# Editing a nanobody against a DUF427 protein

The target, a DUF427 domain-containing protein from Actinomycetes: MAQGHTITIEKSERHVRVVRDGQVLAETDRALVLRETGCPPRYYLPAEDVRLELLTPSDTHTVCPFKGTASYWSLPGAPDLAWAYPDPKPEVAEIKDHLCFYEADVS

The starting binder, a 125-residue nanobody: QVQLQESGGGLVQAGGSLRLSCTTSGFTIRGYSLSWFRQAPGEEREFVGAISIFDSYTYYADSVKGRFTISRDNAKNTFYLQMNSLKTEDTAVYYCAAFKAPDGYLYIEEFYDYWGQGTQVTVSS

Structure prediction before any mutation:
Amino acid sequence: MAQGHTITIEKSERHVRVVRDGQVLAETDRALVLRETGCPPRYYLPAEDVRLELLTPSDTHTVCPFKGTASYWSLPGAPDLAWAYPDPKPEVAEIKDHLCFYEADVS
Amino acid sequence: QVQLQESGGGLVQAGGSLRLSCTTSGFTIRGYSLSWFRQAPGEEREFVGAISIFDSYTYYADSVKGRFTISRDNAKNTFYLQMNSLKTEDTAVYYCAAFKAPDGYLYIEEFYDYWGQGTQVTVSS
Repeated sequence: MAQGHTITIEKSERHVRVVRDGQVLAETDRALVLRETGCPPRYYLPAEDVRLELLTPSDTHTVCPFKGTASYWSLPGAPDLAWAYPDPKPEVAEIKDHLCFYEADVS
Repeated sequence: QVQLQESGGGLVQAGGSLRLSCTTSGFTIRGYSLSWFRQAPGEEREFVGAISIFDSYTYYADSVKGRFTISRDNAKNTFYLQMNSLKTEDTAVYYCAAFKAPDGYLYIEEFYDYWGQGTQVTVSS
């Protein structure tokens, strides 16, 4: 077991915008910033601020020992570009109903 | 089937530079990250740094941050570890490794499914 692995989740005051090929996929001022040992900060965007109708659900699933099972979404040319934890572990319950993208503009 | 092969190891004087290569094959575009680990004789294997293939994020252990850089060459299906300002403490067998995850636990070697055979780097004083 990795002693000292930490996850903190805080509300972000920063604007987060996800654009691909000129199309805005998500935009919010209400992201959660998740900070995790050994990782860069990750911005989790409320699902209601994500244009899910533009994304295709993927059959890819991966298991994180600290957060739970991730489900993914794709675009043509960008498979599995976004993920979420629909049933997150209790320690990170706040990220329920949020999506994270590999690339996002944070300002 | 993911296959990894390291090359470019050798002997170098302290303060010098060396570039390792990891040639990859069998990668899917779904969620693999590539990491470098190293192991000195009699020591546990330790994380060096990682690159996410999907979003090109890099992450480095504190002991190498600022001195080592991971990069890739898409035309050659090859990933590199550029090692600058080498120290005798950097002497080790260097391994590249891969596993599928979006984030989280890049430094935890137990999650890596595929490993290269290793290449020796020796830094002399």

The site combines strands and loops. It includes target H5, the stretches E36 to Y44 and T62 to K67, and a region around Y72, W83 and Y102. The nanobody meets it with its CDR2 and CDR3 loops.

Numbering is sequential along each chain, not by an antibody scheme, and residues belong to the binder unless identified as the target's. Every structure and outcome here is a computed prediction rather than a measurement. Each step is compared with the baseline, the best design so far.

## Step 1: F54->R

F54, in CDR2, rests against target Y102. The F54->R variant is predicted to bind more strongly than the start, and becomes the baseline. Arginine keeps that contact and hydrogen-bonds to the backbone of target P79 and D80. A long, positive side chain probably suits this acidic neighborhood.

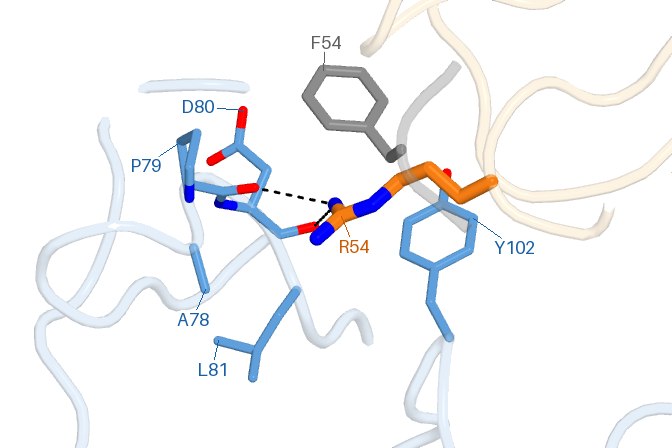
F54->R, with the old side chain gray, the new one orange and target residues, including P79, D80 and Y102, blue. Throughout, dashed lines are the polar contacts of just the one model drawn; the description keeps to bonds found in a majority of the models.

## Step 2: Y57->I, D103->G, Y105->S

Y57, in CDR2, covers target G38 to P40. In CDR3, D103 forms a salt bridge with target R42 and a hydrogen bond with target Y44, while Y105 lies along target V63 to F66. The predicted affinity conferred by these edits trails the baseline's. No reliable binding pose emerges, and the loss cannot be assigned to one edit.

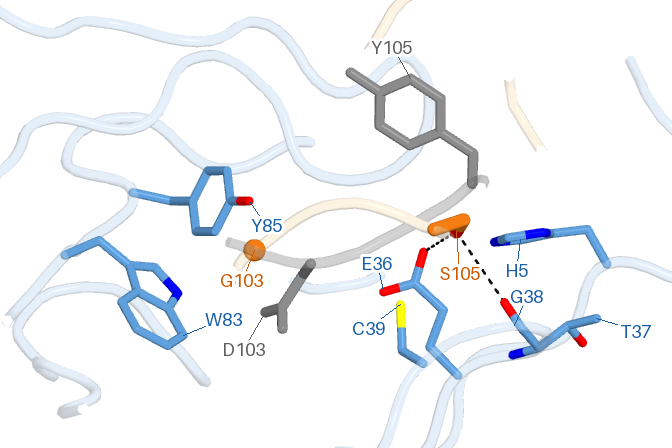
D103->G and Y105->S, with target E36 to C39, W83 and Y85.

## Step 3: D55->F, Y59->S, Y107->F

In CDR2, D55 pairs with target R42 and Y59 touches target G38. Y107, in CDR3, hydrogen-bonds to target H5 and leans on target T37. In silico, these edits should lower affinity sharply. The nanobody's placement becomes uncertain; removing the carboxylate at 55 and the hydroxyl at 107 may contribute.

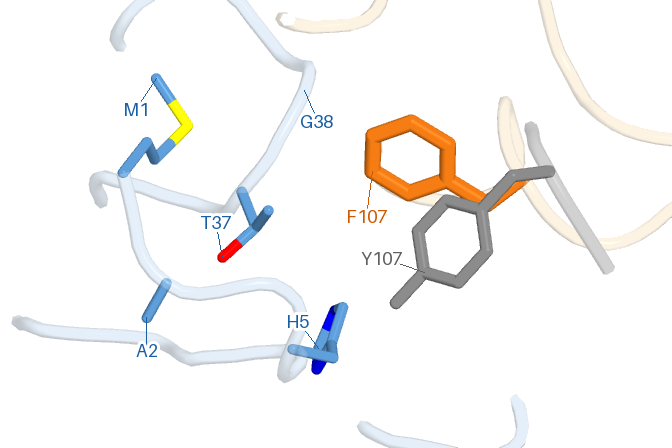
Y107->F, with target H5, T37 and G38.

## Step 4: Y59->N, K100->V, D103->L

Y59 sits on target G38, while CDR3's K100 and D103 form salt bridges with target D80 and R42, respectively. The combination is predicted to disfavor complex formation. There is no dependable pose to inspect, though neither valine nor leucine could preserve a charge pair.

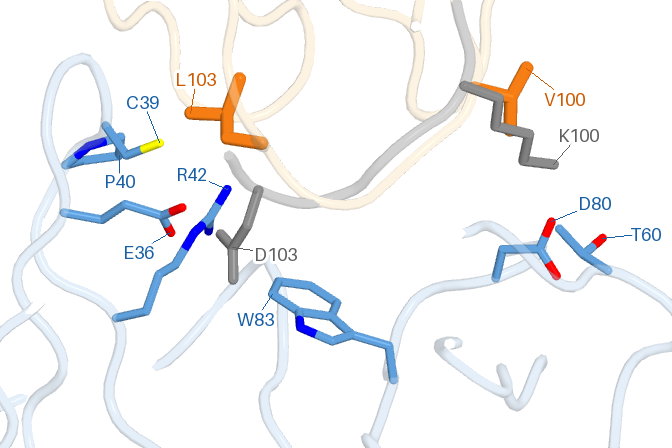
D103->L and K100->V, with target R42, D80 and W83.

## Step 5: Y57->A

The ring of Y57 lies across target G38, C39 and P40. Introducing alanine greatly decreases predicted affinity and leaves the pose unresolved. This lone edit suggests that the target loop needs a broad surface against it, which a methyl group cannot supply.

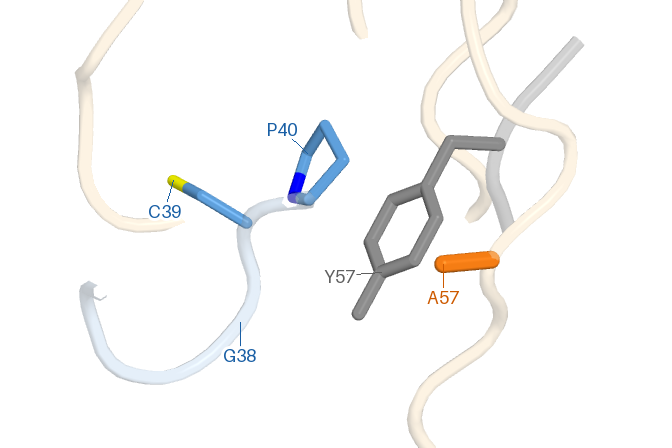
Y57->A, with target G38, C39 and P40.

## Step 6: G31->M, D55->G, Y105->P

G31, in CDR1, has no steady partner, D55 pairs with target R42, and Y105 covers target C64 to F66. As far as predicted binding goes, the edits are beneficial, and all enter the baseline.

The pose shifts. P105 nestles against target H5, C39 and F66, L106 gains a backbone hydrogen bond with target G38, and R54 pairs with target E103. D103 escapes the like charge of target E36, although K100 loses its salt bridge. M31 and G55 make no lasting contact, so proline is a plausible contributor, but its effect is not isolated.

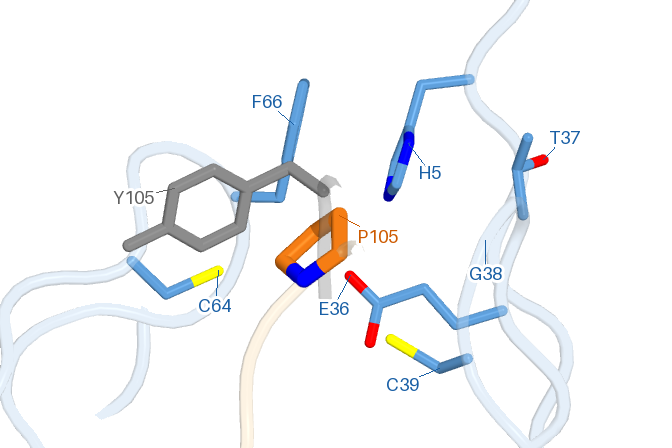
Y105->P, with target H5, C39 and F66.

## Step 7: I53->G, G55->E, G104->L

I53, in CDR2, touches target Y102, G55 has no steady partner, and G104, in CDR3, grazes target G38 and C39. This variant is expected to bind more strongly than the baseline, and replaces it.

G53 gives up its contact, but E55 reaches target Y102 and restores a salt bridge to target R42. L104 packs against target T62 and C64, and D103 gains hydrogen bonds to target Y44 and W83. Together these gains may outweigh the losses, which include R54's pairing with target E103.

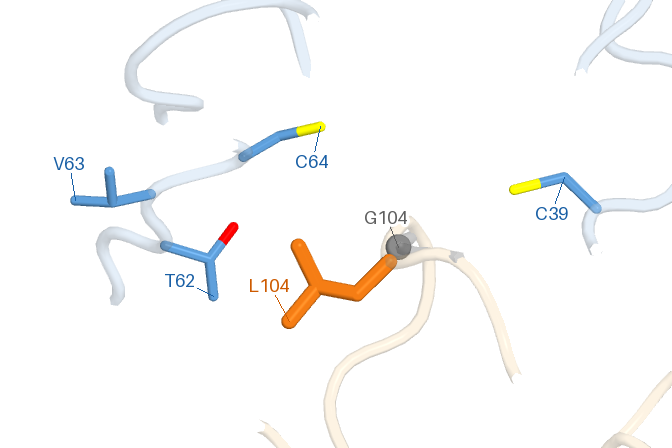
G104->L, with target C39 and T62 to C64.

## Step 8: Y107->S

Y107 lies against target H5 and T37, hydrogen-bonding to the histidine. The computed affinity with serine falls far below the baseline's. S107 holds no steady contact, and P102 slips off target W83. Serine has a hydroxyl too, but apparently lacks the necessary reach and surface.

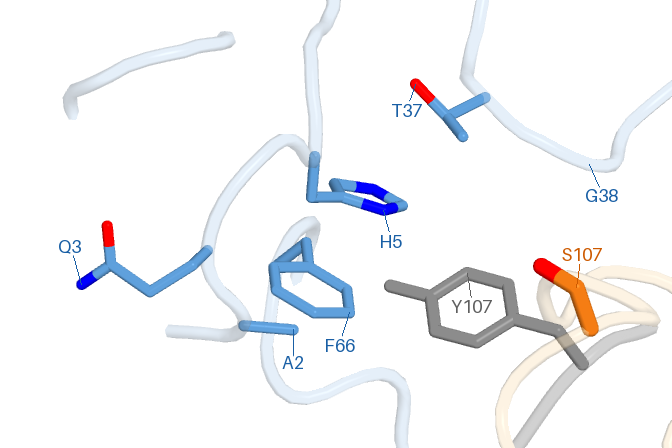
Y107->S, with target H5, T37 and F66.

## Step 9: R54->K

R54 touches target Y102 and hydrogen-bonds to the backbone of target P79. In silico, lysine should leave affinity about the same, so the baseline keeps arginine. K54 retains only the packing, which suggests that length and positive charge matter more than the hydrogen bond.

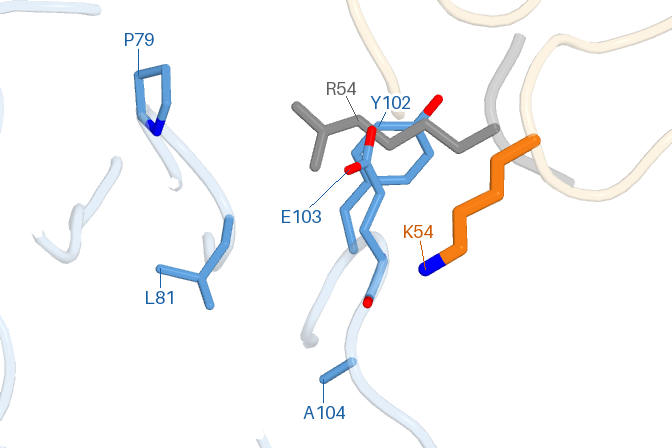
R54->K, with target P79, Y102 and E103.

## Step 10: R54->T, P102->D, F111->W

R54 contacts target P79 and Y102. In CDR3, P102 sits among target Y72, W83 and Y102, and F111 rests on target P65. These edits are expected to strongly disfavor complex formation.

T54 only brushes the target, while W111 still meets target P65. D102 hydrogen-bonds to target Y102, but loses target W83 and lies near target D80. Charge repulsion within an aromatic pocket may be part of the cost.

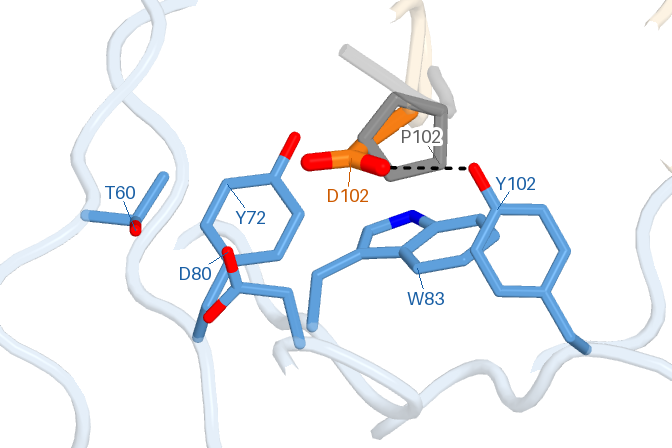
P102->D, with target Y72, D80, W83 and Y102.

## Step 11: R54->K, Y57->M, Y107->Q

R54 leans on target Y102, Y57 on target C39 and P40, and Y107 on target H5 and T37. Introducing these edits greatly reduces modelled affinity, and no trustworthy pose remains. Since lysine alone is neutral, losing one or both tyrosines is the likelier cause.

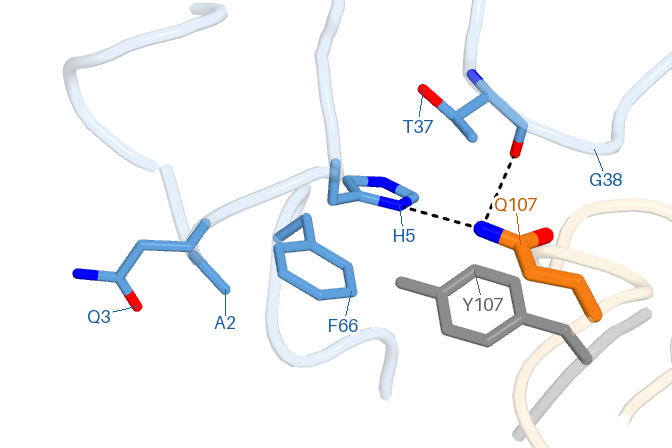
Y107->Q, with target H5, T37 and G38.

## Step 12: Y57->W, D103->L, L106->Y

Y57 hydrogen-bonds to the backbone of target C39, and the backbone of L106 to that of target G38. D103 forms salt bridges with target R42 and K67 and hydrogen bonds with target Y44, W83 and Y85. For predicted binding, the combination is highly detrimental.

W57 and Y106 stay on their target loop. L103 touches target Y72 and W83 but loses the carboxylate's network, and P102 loses its aromatic partners. That disruption probably dominates.

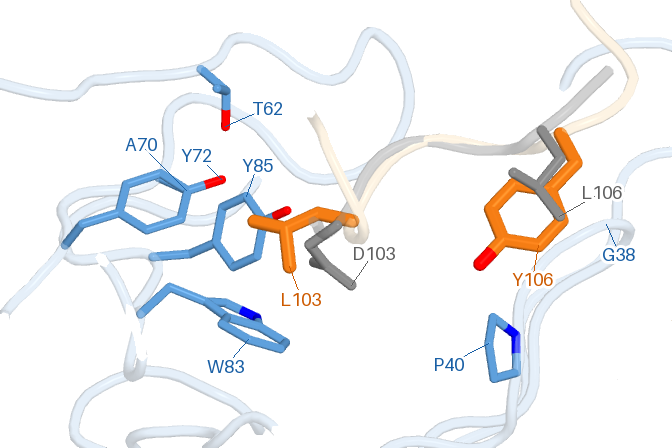
D103->L and L106->Y, with target G38, P40, Y72 and W83.

## Step 13: D103->Y

D103 balances the positive charges of target R42 and K67. The tyrosine variant is predicted to bind far more weakly than the baseline. Y103 hydrogen-bonds to target T62 and meets target Y72 and W83, which P102 no longer touches. These contacts seem a poor exchange for a compact negative charge among hydrogen-bond donors.

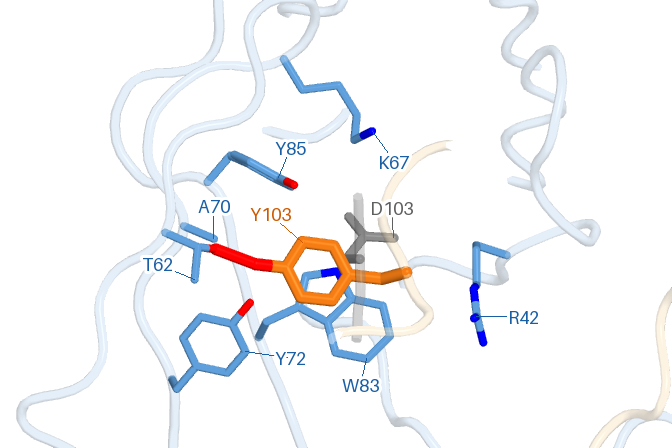
D103->Y, with target R42, T62, K67, Y72 and W83.

## Step 14: P105->T

P105 fits against target H5, C39 and F66. The modelled affinity conferred by threonine trails the baseline's by a wide margin. T105 keeps target H5 and hydrogen-bonds to target E36, but loses the other packing. Proline's compact nonpolar ring, and perhaps its restraint on the backbone, appear to be worth more.

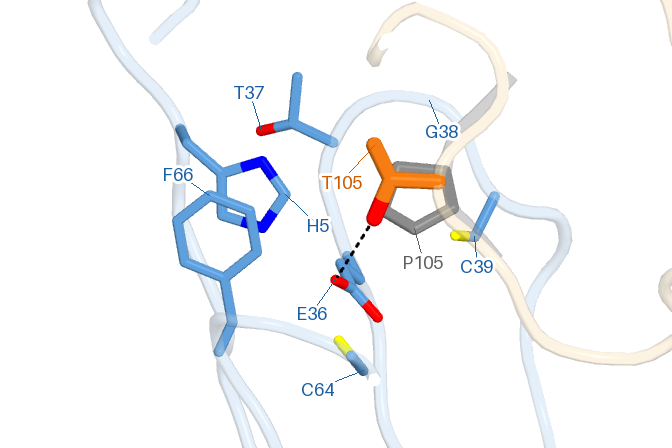
P105->T, with target H5, E36, C39 and F66.

## Step 15: R54->Y, L106->Y, Y107->L

R54 contacts target P79 and Y102, L106 bonds to target G38, and Y107 engages target H5 and T37. In silico, these edits should lower affinity greatly.

The pose moves. Y54 and Y106 pack without the former hydrogen bonds, L107 has no steady partner, and D103 loses its salt bridge to target K67. Step 8 makes the change at 107 a likely contributor.

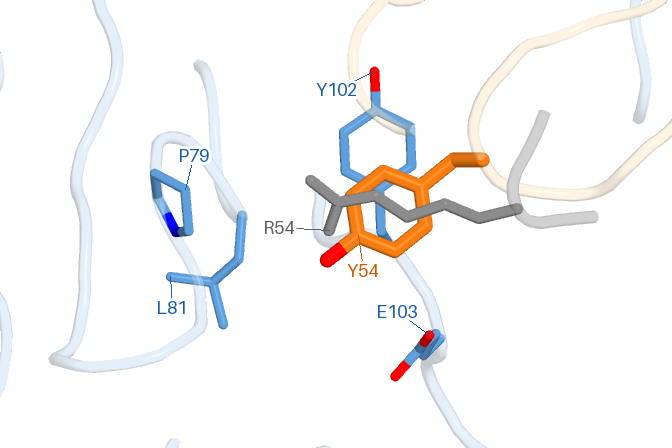
R54->Y, with target P79, L81 and Y102.

## Step 16: S33->I, L104->G, P105->F

S33, in CDR1, makes no consistent contact. L104 covers target T62 and C64, and P105 meets target H5, C39 and F66. The edits are predicted to heavily disfavor complex formation.

I33 remains unengaged, G104 skims the surface, and F105 settles on target C64 to F66. D103 loses hydrogen bonds to target Y44 and W83, suggesting that its neighbors help position it.

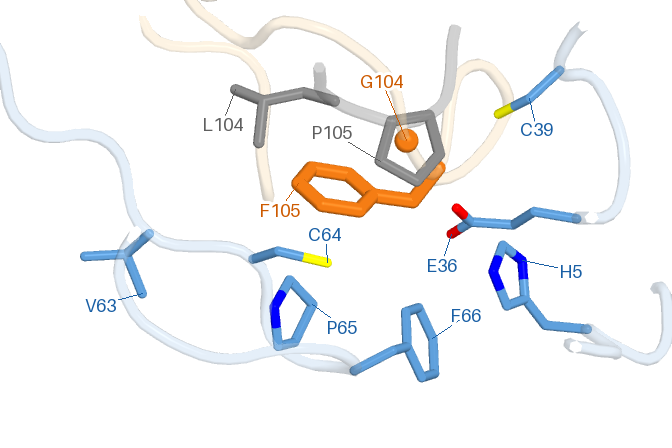
P105->F and L104->G, with target H5, C39 and C64 to F66.

## Step 17: P102->E, L104->N, P105->L

P102 occupies the aromatic pocket, its backbone bonded to target R42. L104 touches target T62 and C64, and P105 touches target H5, C39 and F66. Introducing these edits sharply decreases computed affinity.

E102 makes only a backbone hydrogen bond with target Y72, N104 hardly reaches the target, and L105 moves to target P65 and F66. D103 again loses partners, consistent with a poorer fit of the whole loop.

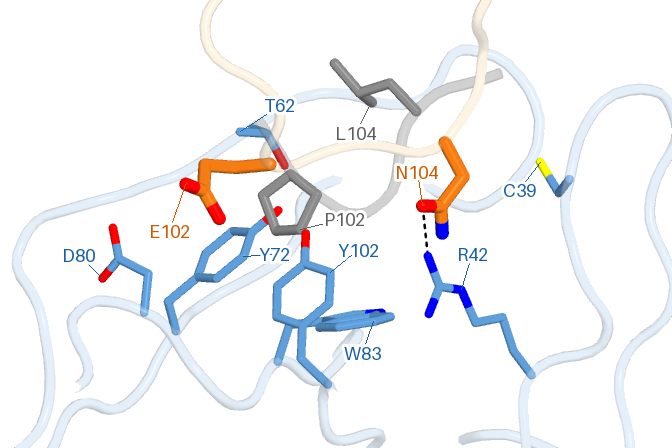
P102->E and L104->N, with target R42, T62, Y72 and W83.

## Step 18: E55->A, Y57->K, L106->V

E55 pairs with target R42, Y57 covers target C39 and P40, and L106 bonds to target G38. As far as modelled binding goes, these edits are very detrimental. V106 preserves the backbone bond, but A55 and K57 disengage. Given step 5, losing the tyrosine could explain much of the drop.

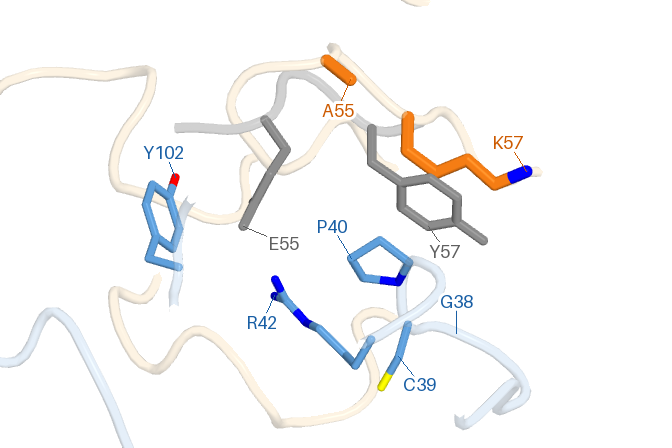
Y57->K and E55->A, with target C39, P40, R42 and Y102.

## Step 19: R54->N, E55->I, P105->V

R54 bonds to target P79, E55 pairs with target R42, and P105 rests on target H5, C39 and F66. This variant is expected to bind much more weakly than the baseline. N54 touches target Y102, I55 target P40, and V105 only target G38. Lost charges and lost proline packing may both contribute.

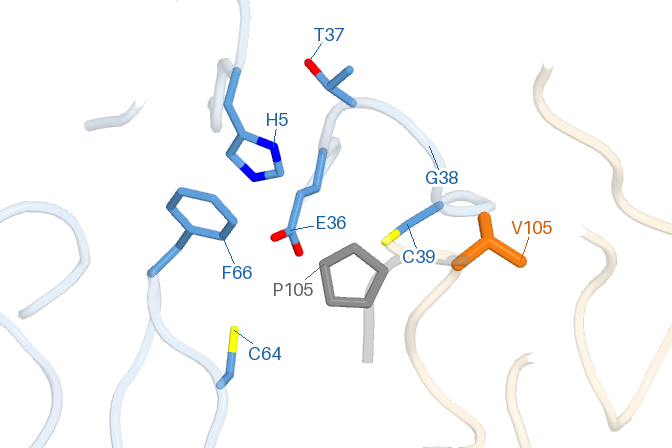
P105->V, with target H5, G38, C39 and F66.

## The best design

The step 7 design ranks highest, with predicted binding far better than the start's. It differs from the start by G31->M, I53->G, F54->R, D55->E, G104->L and Y105->P.

Its sequence: QVQLQESGGGLVQAGGSLRLSCTTSGFTIRMYSLSWFRQAPGEEREFVGAISGRESYTYYADSVKGRFTISRDNAKNTFYLQMNSLKTEDTAVYYCAAFKAPDLPLYIEEFYDYWGQGTQVTVSS

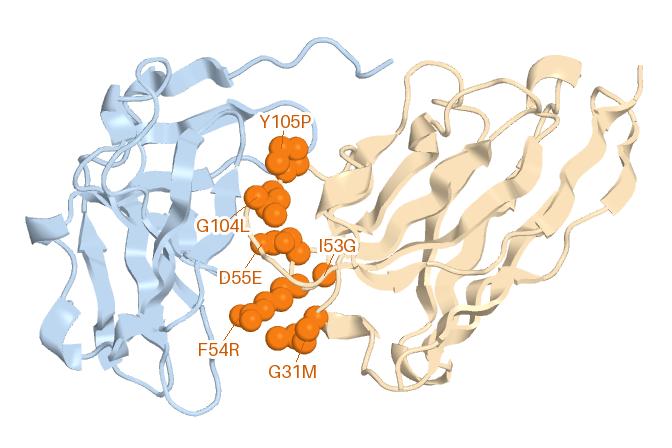
The final complex, with the target pale blue, the binder pale orange and side chains that differ from the start as orange spheres.

## What this target wants

The predictions favor a CDR3 built around aspartate at 103, facing target R42, K67, Y44, W83 and Y85. They also favor proline at 105, tyrosine at 107 against target H5, and, in CDR2, tyrosine at 57 over target C39 and P40. Single edits support each of these, as well as arginine or lysine at 54.

Evidence from combined edits is less direct, but points to proline at 102 in the aromatic pocket, leucine at 104 against target T62 and C64, and glutamate at 55 beside target R42. Y59, I108, F111 and the backbone of L106 complete the interface.

The predictions argue against small side chains at 57 or 107, bulky neutral ones at 103, replacing the proline at 105 and, more tentatively, acids at 102.